Minibinder substitutions against a Haliscomenobacter S8 family serine peptidase

The starting design was a 65-residue minibinder that laid one face of its β-sheet against an S8 family serine peptidase from Haliscomenobacter, with its C-terminal tail reaching a neighbouring patch. Every structure and binding effect described here was predicted by computation, and none was measured.

Target sequence, possibly a single domain of the protein: MTHFDWQEQLKSTLPPEWLATQGKGVKIAVLDSGLNLSHPAFKHFGTAVGHRYNATLPGDRLLFGGNDDVSEQKTDHTDHGTPCLSIISGVIDGVFKGIAPLAEIFVIKISRKAPGTPFELFQAPDFLNGLKIANALNVDFAVAALTYSRMKLKDFNISKDLADQTINTLSGSKALLFSSIKNYHVFVEGEALSAKYFPTWNPQSINCGYVPEVDIFDKLIKDTGIQFFWDSFKPVICNEAGEPETVDVSTSFATYATAGVAALALAQLKATEKENYKPRSRSEMLDLLKTVSKPVDSVGAQPNLNLLHNQLS

Starting binder sequence: MIKHYADGDIFIFELDDKLIYVKDFKGELYVFTPNGTDDVSEEERKLAEEAFEEHKKEFDFDEDY

The predicted pose of the binder on its target:
Amino acid sequence: MTHFDWQEQLKSTLPPEWLATQGKGVKIAVLDSGLNLSHPAFKHFGTAVGHRYNATLPGDRLLFGGNDDVSEQKTDHTDHGTPCLSIISGVIDGVFKGIAPLAEIFVIKISRKAPGTPFELFQAPDFLNGLKIANALNVDFAVAALTYSRMKLKDFNISKDLADQTINTLSGSKALLFSSIKNYHVFVEGEALSAKYFPTWNPQSINCGYVPEVDIFDKLIKDTGIQFFWDSFKPVICNEAGEPETVDVSTSFATYATAGVAALALAQLKATEKENYKPRSRSEMLDLLKTVSKPVDSVGAQPNLNLLHNQLS
Amino acid sequence: MIKHYADGDIFIFELDDKLIYVKDFKGELYVFTPNGTDDVSEEERKLAEEAFEEHKKEFDFDEDY
Repeated sequence: MTHFDWQEQLKSTLPPEWLATQGKGVKIAVLDSGLNLSHPAFKHFGTAVGHRYNATLPGDRLLFGGNDDVSEQKTDHTDHGTPCLSIISGVIDGVFKGIAPLAEIFVIKISRKAPGTPFELFQAPDFLNGLKIANALNVDFAVAALTYSRMKLKDFNISKDLADQTINTLSGSKALLFSSIKNYHVFVEGEALSAKYFPTWNPQSINCGYVPEVDIFDKLIKDTGIQFFWDSFKPVICNEAGEPETVDVSTSFATYATAGVAALALAQLKATEKENYKPRSRSEMLDLLKTVSKPVDSVGAQPNLNLLHNQLS
Repeated sequence: MIKHYADGDIFIFELDDKLIYVKDFKGELYVFTPNGTDDVSEEERKLAEEAFEEHKKEFDFDEDY
């Protein structure tokens, strides 16, 4: 693939006035494994002091001016934050363009290496610290493409109530949280998939996924805790070589794409309303995204919406 | 007493009050806690690896992100 432009791919689905904004004026905190600032798609991004926070470091990170080391050192395809963020924000002139390339991105690294291993872990205390940082930054959106079971929270003495308090505090500052549903081939009986994991169990979260193979979709569309599915989703990221690459679907990629579309919608509202702009609630954001979606179920009332189907293939 | 379960791409083995993680990463087993591989004794590692090999087919392992 020699070039890929997310705005071109979305122009038949999204209002032209949304696309024209490119997400300008929208603040997005991405809580993930960090960012490779040497990546060719992020040159427009990486010069601003105040945009890089490492939630795994001690102390109040806001006191250090937002210039933390958020590096992803990737040697073997395990980086997650950089390819995901490219869907929103990656730009290489003539080669790659993300959904909302003018959105203001705050990178919050929430993973750390477990000593003696070649991989990083997303430990729950670092995620909660990342959410607190996002809250203090007064962002419009927070993006969380990861999940924590009750046992992973309990491992750090984090109760469900404490974890939910962090989300509810973020929502009290009017930030909207976009979260990934757990990847679908991990079924645990007894509860809806959204209800098994933090942060998707929290009703303030906007939970995102994609339409999977038929065998499990009947269970997923009955899960009222999932808001958006991407139909026929073929995510295109900007890889480490600076080339567009179609990758296997994941709920992570779907979540970043949803946040990108939401950033276009919100940017349009900010541009129109100017000094009269007021933050939108979760339900108001869902209503906006509904205007570019269709119901998942053709038979009865379903809570889930196909945000962008068939038009990305 | 919970002895084992899976969460994402990690097999979790509970020994007494200690959670020990087992992850197969590119064909190599890593046995660790959040504090690293050195936080696991040889005896704990052996028990966790045996539990993983015995029970791994009960689970589909997947990444958490």

Binder residues K23, F25, Y30 and F32 gathered around F119 in the target's A114–L121 loop, and binder T37 made a backbone hydrogen bond with P115 of that loop. Binder Y5, D7, L19, Y21 and P34 met the target's helical M151–F156 stretch. In the tail, D64 formed salt bridges with target K152 and K182, while Y65 rested against target H80 and F122. Each trial was compared with the parent sequence, the best design up to that point, and substitutions were carried forward only where stated.

Trial 1 made K26R, and predicted affinity was essentially unchanged. This binder loop lysine had formed a salt bridge with target D76, whereas arginine lay against target H77. The salt bridge was apparently dispensable, or the new contact made up for it.

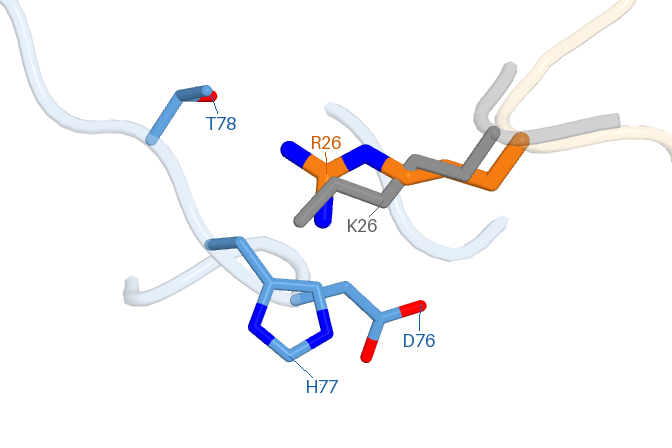
K26R beside target D76, H77 and T78, with the old side chain in gray, the new one in orange and target residues in blue. Only one of the repeated predictions is pictured each time, with dashes for its possible hydrogen bonds; the text follows the consensus of the predictions, so the two can differ.

Trial 2 combined Y21V, E63N and Y65E, giving a far poorer predicted binder. In the parent, Y21 on strand 3 hydrogen-bonded to target D155, E63 in the tail grazed target K182, and Y65 met target H80 and F122. The variant could not be placed reliably. Losing both tyrosines was a plausible cause, but no substitution was isolated.

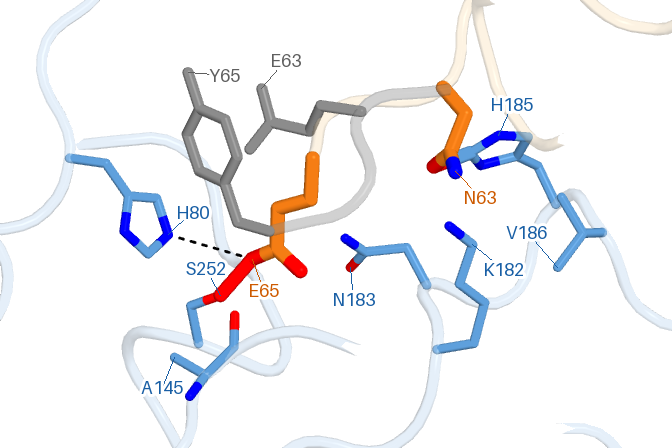
Y65E and E63N near target H80, K182, N183 and H185.

In trial 3, D62K increased predicted affinity and became part of the parent sequence. The aspartate had rested against target H185, while the lysine found no lasting partner. Elsewhere in the tail, D64 settled against target K182 and the Y65 backbone gained a hydrogen bond to target T147. Binder D7 lost its hydrogen bond to target S149, and binder K26 its close fit against target D76. The benefit was probably indirect, perhaps because a positive charge eased repulsion within the acidic tail and let it sit differently.

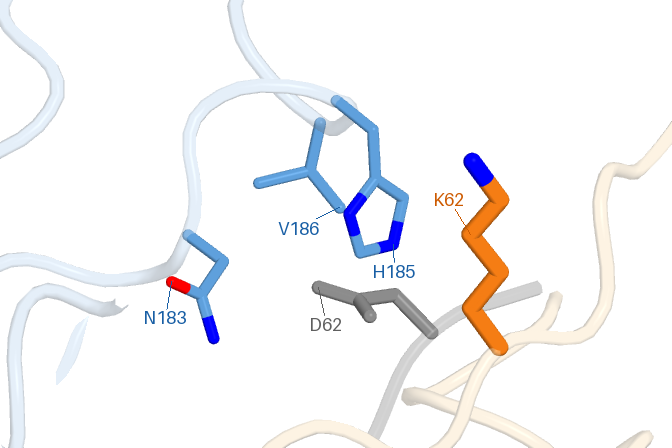
D62K with target N183, H185 and V186.

Trial 4 introduced K23R on strand 3, and the modelled interface held steady. Both long, basic side chains lay against target F119, which suggested that they did the same job. A new contact between binder K26 and target H77 brought no evident benefit.

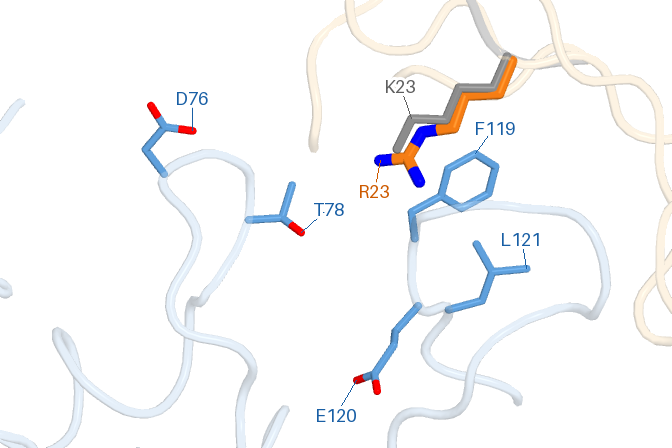
K23R near target D76, F119 and L121.

With E63Q in trial 5, predicted affinity stayed about level. Glutamine remained against target H77 but lacked glutamate's hydrogen bond to it, and the bond from the binder's Y65 backbone to target T147 also disappeared. Neither these bonds nor the charge at position 63 seemed essential.

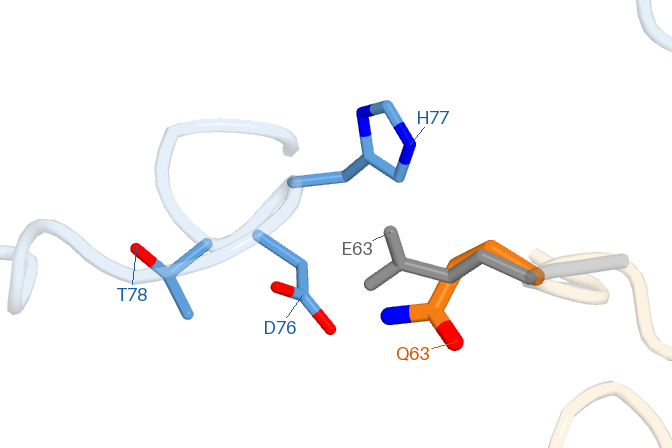
E63Q beside target D76, H77 and T78.

Trial 6 brought together L19V, F25W and P34A, and the modelled interface deteriorated. Valine still met target D155, alanine still met target F156, and tryptophan kept target P118 and F119 while adding H77. The contacts therefore did not explain the decline.

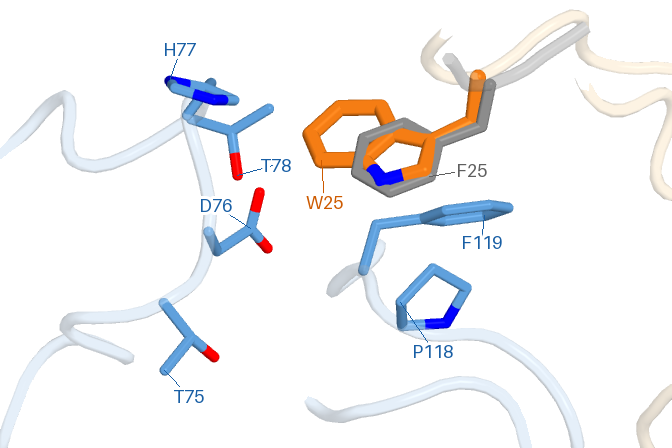
F25W with target H77, P118 and F119.

In trial 7, D7Y, E14I and D64H lowered predicted affinity sharply, leaving the binder's position uncertain. In the parent, D7 on strand 1 formed salt bridges with target K152 and K182, and D64 paired with target K182 and hydrogen-bonded to N183. Removing both carboxylates from this lysine patch was a likely cost. E14 on strand 2 had no regular target partner, but its replacement could also have contributed.

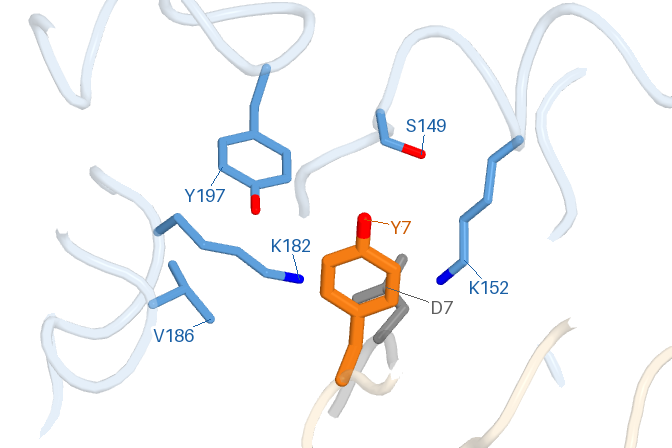
D7Y, with the variant superimposed on the parent's pose, near target S149, K152 and K182.

The substitutions of trial 8, E63A, D64A and Y65E, were predicted to destabilize the complex. A63 touched target H77 without a hydrogen bond, and A64 gave up the links to target K182, N183 and H185. Y65 had nestled against target H80, F122 and L146, with hydrogen bonds to H77 and T147, whereas glutamate lay by target N183. Binder Y21 gained contact with target L121, apparently too little to offset the tail's lost polar and aromatic interactions.

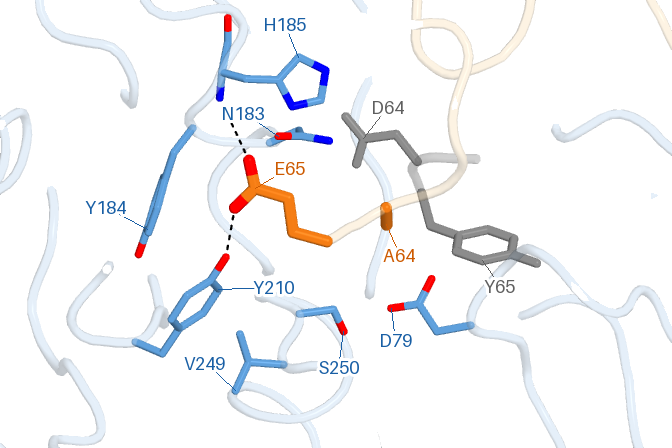
Y65E and D64A, with the parent binder superimposed on the new pose, near target N183, Y184 and H185.

Trial 9 made E14W alone, and the modelled interface deteriorated severely. The glutamate had no persistent target contact, and the variant had no dependable placement, so contacts offered no explanation. The bulky ring may have crowded the nearby target helix or disturbed the binder's own sheet.

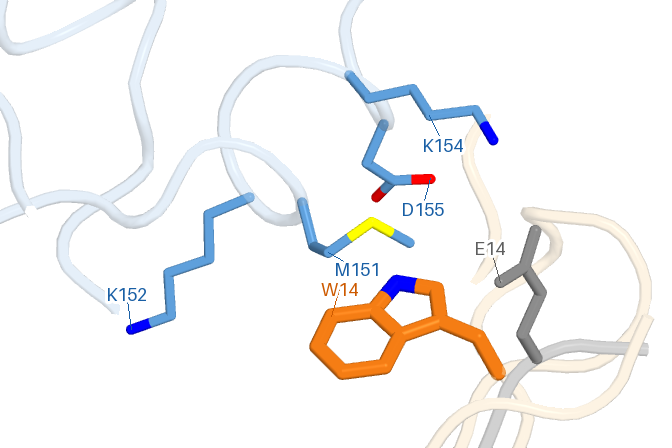
E14W, with the variant superimposed on the parent's pose, near target M151, K152, K154 and D155.

Trial 10 combined H4Y, I10F and P34A, producing a better predicted binder that became the parent sequence. On strand 2, I10 had only brushed target L121, whereas phenylalanine reached target H77, F119 and L121. Loop residue A34 kept target F156 and added contact and a backbone hydrogen bond with target Q123. Position 4 engaged the target in neither form.

Nearby, binder E14, L19 and Y21 gained contact with target M151, K152 and L121 respectively. Binder Y5 left target M151, D7 fitted less closely against target K152, and Y21 lost its hydrogen bond to target D155. The new ring plausibly filled hydrophobic space, and removing proline may have freed the backbone to hydrogen-bond, but the credit could not be divided.

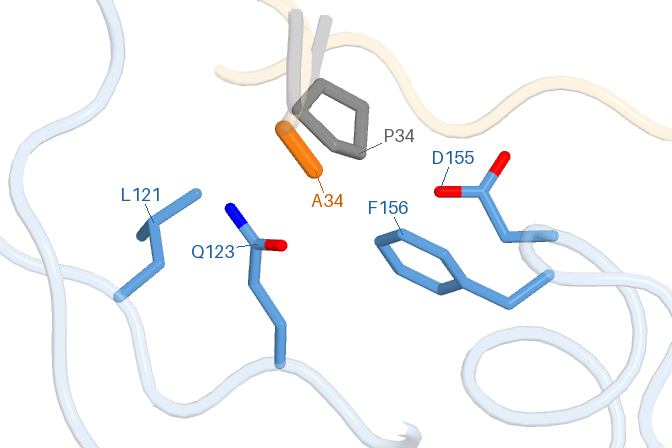
P34A with target L121, Q123, D155 and F156.

Predicted affinity hardly moved with L19V, E28K and T37V in trial 11. V19 kept target M151 and D155 but lost K152, and position 28 remained without a target partner. V37 preserved the contact with target G116 and the backbone hydrogen bond to target P115, an interaction that needs no threonine hydroxyl.

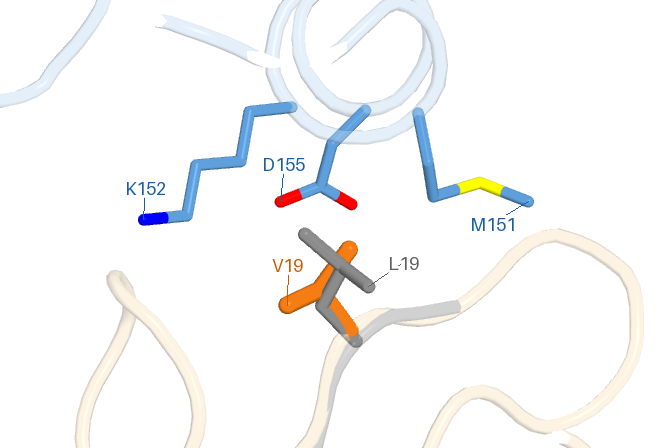
L19V beside target M151, K152 and D155.

Trial 12 made D9R, N35K and E63Q, giving a comparable predicted binder. Loop position 9 exchanged a hydrogen bond to target H77 for a salt bridge with target D76 and a hydrogen bond to the target's E120 backbone. Position 35 still only skimmed target P115, and Q63 drew closer to target H77. The polar exchanges may have roughly cancelled.

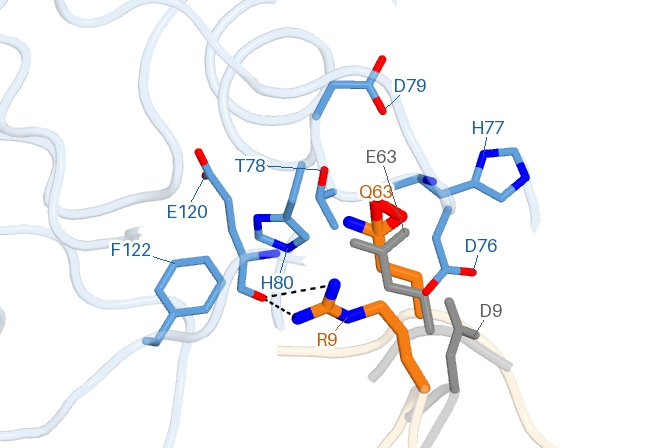
D9R and E63Q near target D76, H77 and E120.

In trial 13, F32R, E63V and D64L were predicted to destabilize the complex greatly. F32 on strand 4 had covered target A114, T117, F119 and L121, of which arginine retained only L121. L64 lost the salt bridge to target K182 and hydrogen bond to N183, and V63 lost a faint contact with target H77. Binder Y21 switched from target L121 back to D155, and A34 loosened from target Q123. Putting a charge on a largely nonpolar patch and a hydrocarbon on a charged one could both have hurt.

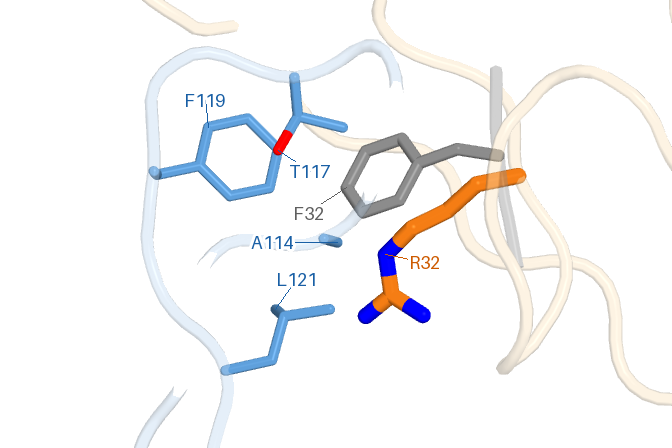
F32R with target A114, T117, F119 and L121.

Trial 14 introduced E14Q, K23S and N35L, and predicted affinity decreased. The new residues kept their respective target neighbours, M151, F119 and, faintly, P115, so the cause was unclear. Serine may have covered less of target F119 than lysine did, or the charge of binder E14 may have mattered.

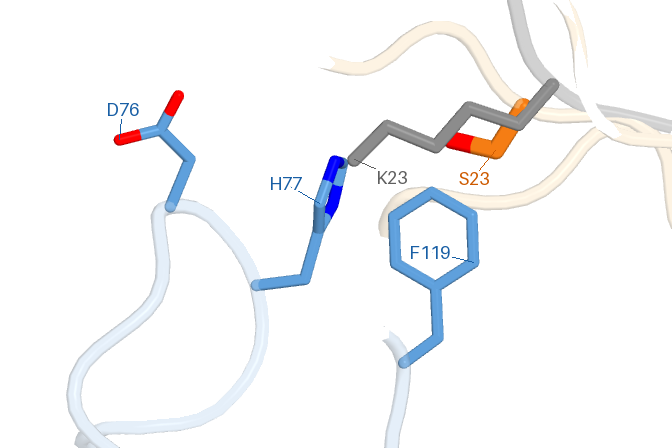
K23S near target D76, H77 and F119.

With F13V, L19A and D64S in trial 15, predicted affinity was lower. L19 had fitted against target M151, K152 and D155, whereas alanine scarcely reached that helix. S64 lacked the bonds to target K182 and N183, although binder E63 moved against target H77. The losses at either site could have been responsible, as could an effect on the binder's fold from position 13, which had no lasting target contact.

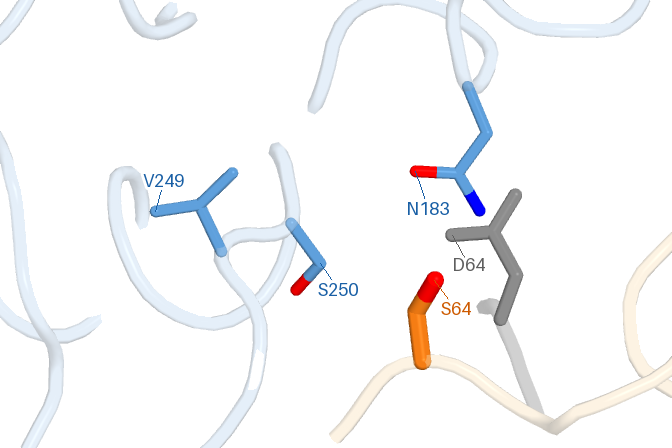
D64S, with the parent binder superimposed on the new pose, near target N183, V249 and S250.

Trial 16 made F25T on strand 3, yielding a poorer predicted binder. Phenylalanine had lain against target D76, P118 and F119, while threonine lost P118 and only grazed the others. As a lone substitution, it suggested that this site needed a large side chain to reach the target's proline and phenylalanine rings.

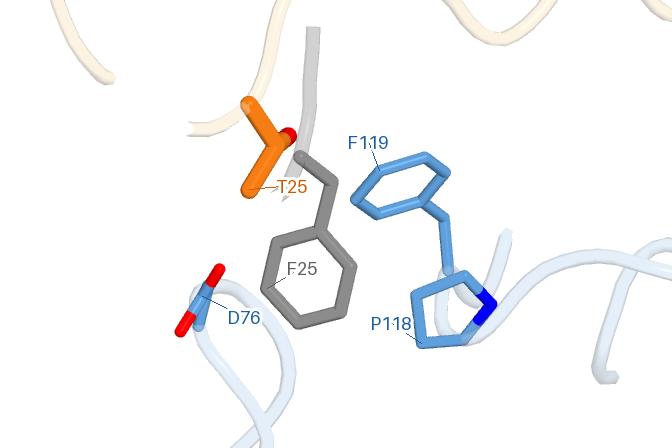
F25T beside target D76, P118 and F119.

Trial 17 combined L19A, F25Y and E63N, and the modelled interface deteriorated. Tyrosine kept all of phenylalanine's partners, and position 63 remained marginal, but A19 lost target M151 and K152 and hardly reached D155. The short alanine was the likeliest cause, consistent with trial 15, though a cost from the tyrosine hydroxyl was not excluded.

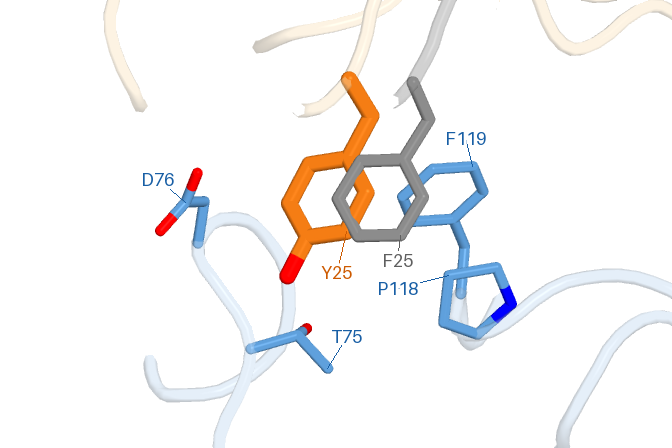
F25Y with target T75, D76, P118 and F119.

The best design overall came from trial 10 and carried H4Y, I10F, P34A and D62K. It was a far better predicted binder than the starting design, and its interface was modelled with confidence.

Final binder sequence: MIKYYADGDFFIFELDDKLIYVKDFKGELYVFTANGTDDVSEEERKLAEEAFEEHKKEFDFKEDY

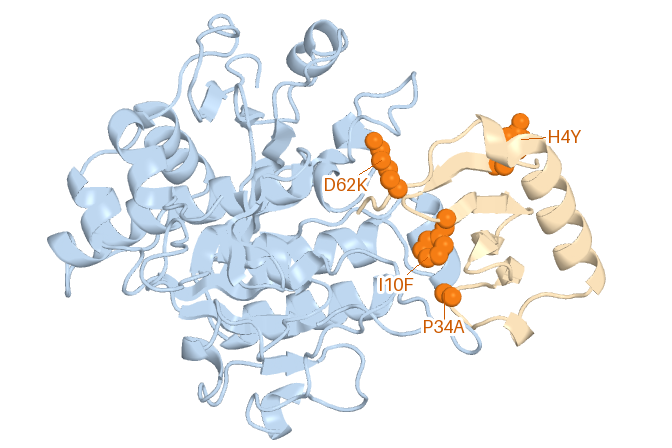
The whole final complex, with the target in pale blue, the binder in pale orange and side chains that differ from the start as orange spheres.

The predictions favored an aromatic binder face, made of F10, Y21, F25, Y30 and F32, around the target loop bearing P118, F119 and L121. Only position 25 among these was tested alone. Beside them, position 23 accepted lysine or arginine, and position 19 suited leucine or valine against the target helix. Binder positions 34 and 37 supplied backbone hydrogen bonds. Acidic side chains at 7 and 64, facing target K152 and K182, and tyrosine at 65, against target H80, also appeared favored, although that evidence came from combined substitutions. Lysine was preferred to aspartate at 62, while positions 9, 26, 28 and 63 tolerated polar replacements.

The clearest things to avoid in the binder were tryptophan at 14 and threonine at 25. Combinations that shortened 19 to alanine, put arginine at 32, or removed D64 or Y65 also lowered predicted affinity every time they were tried.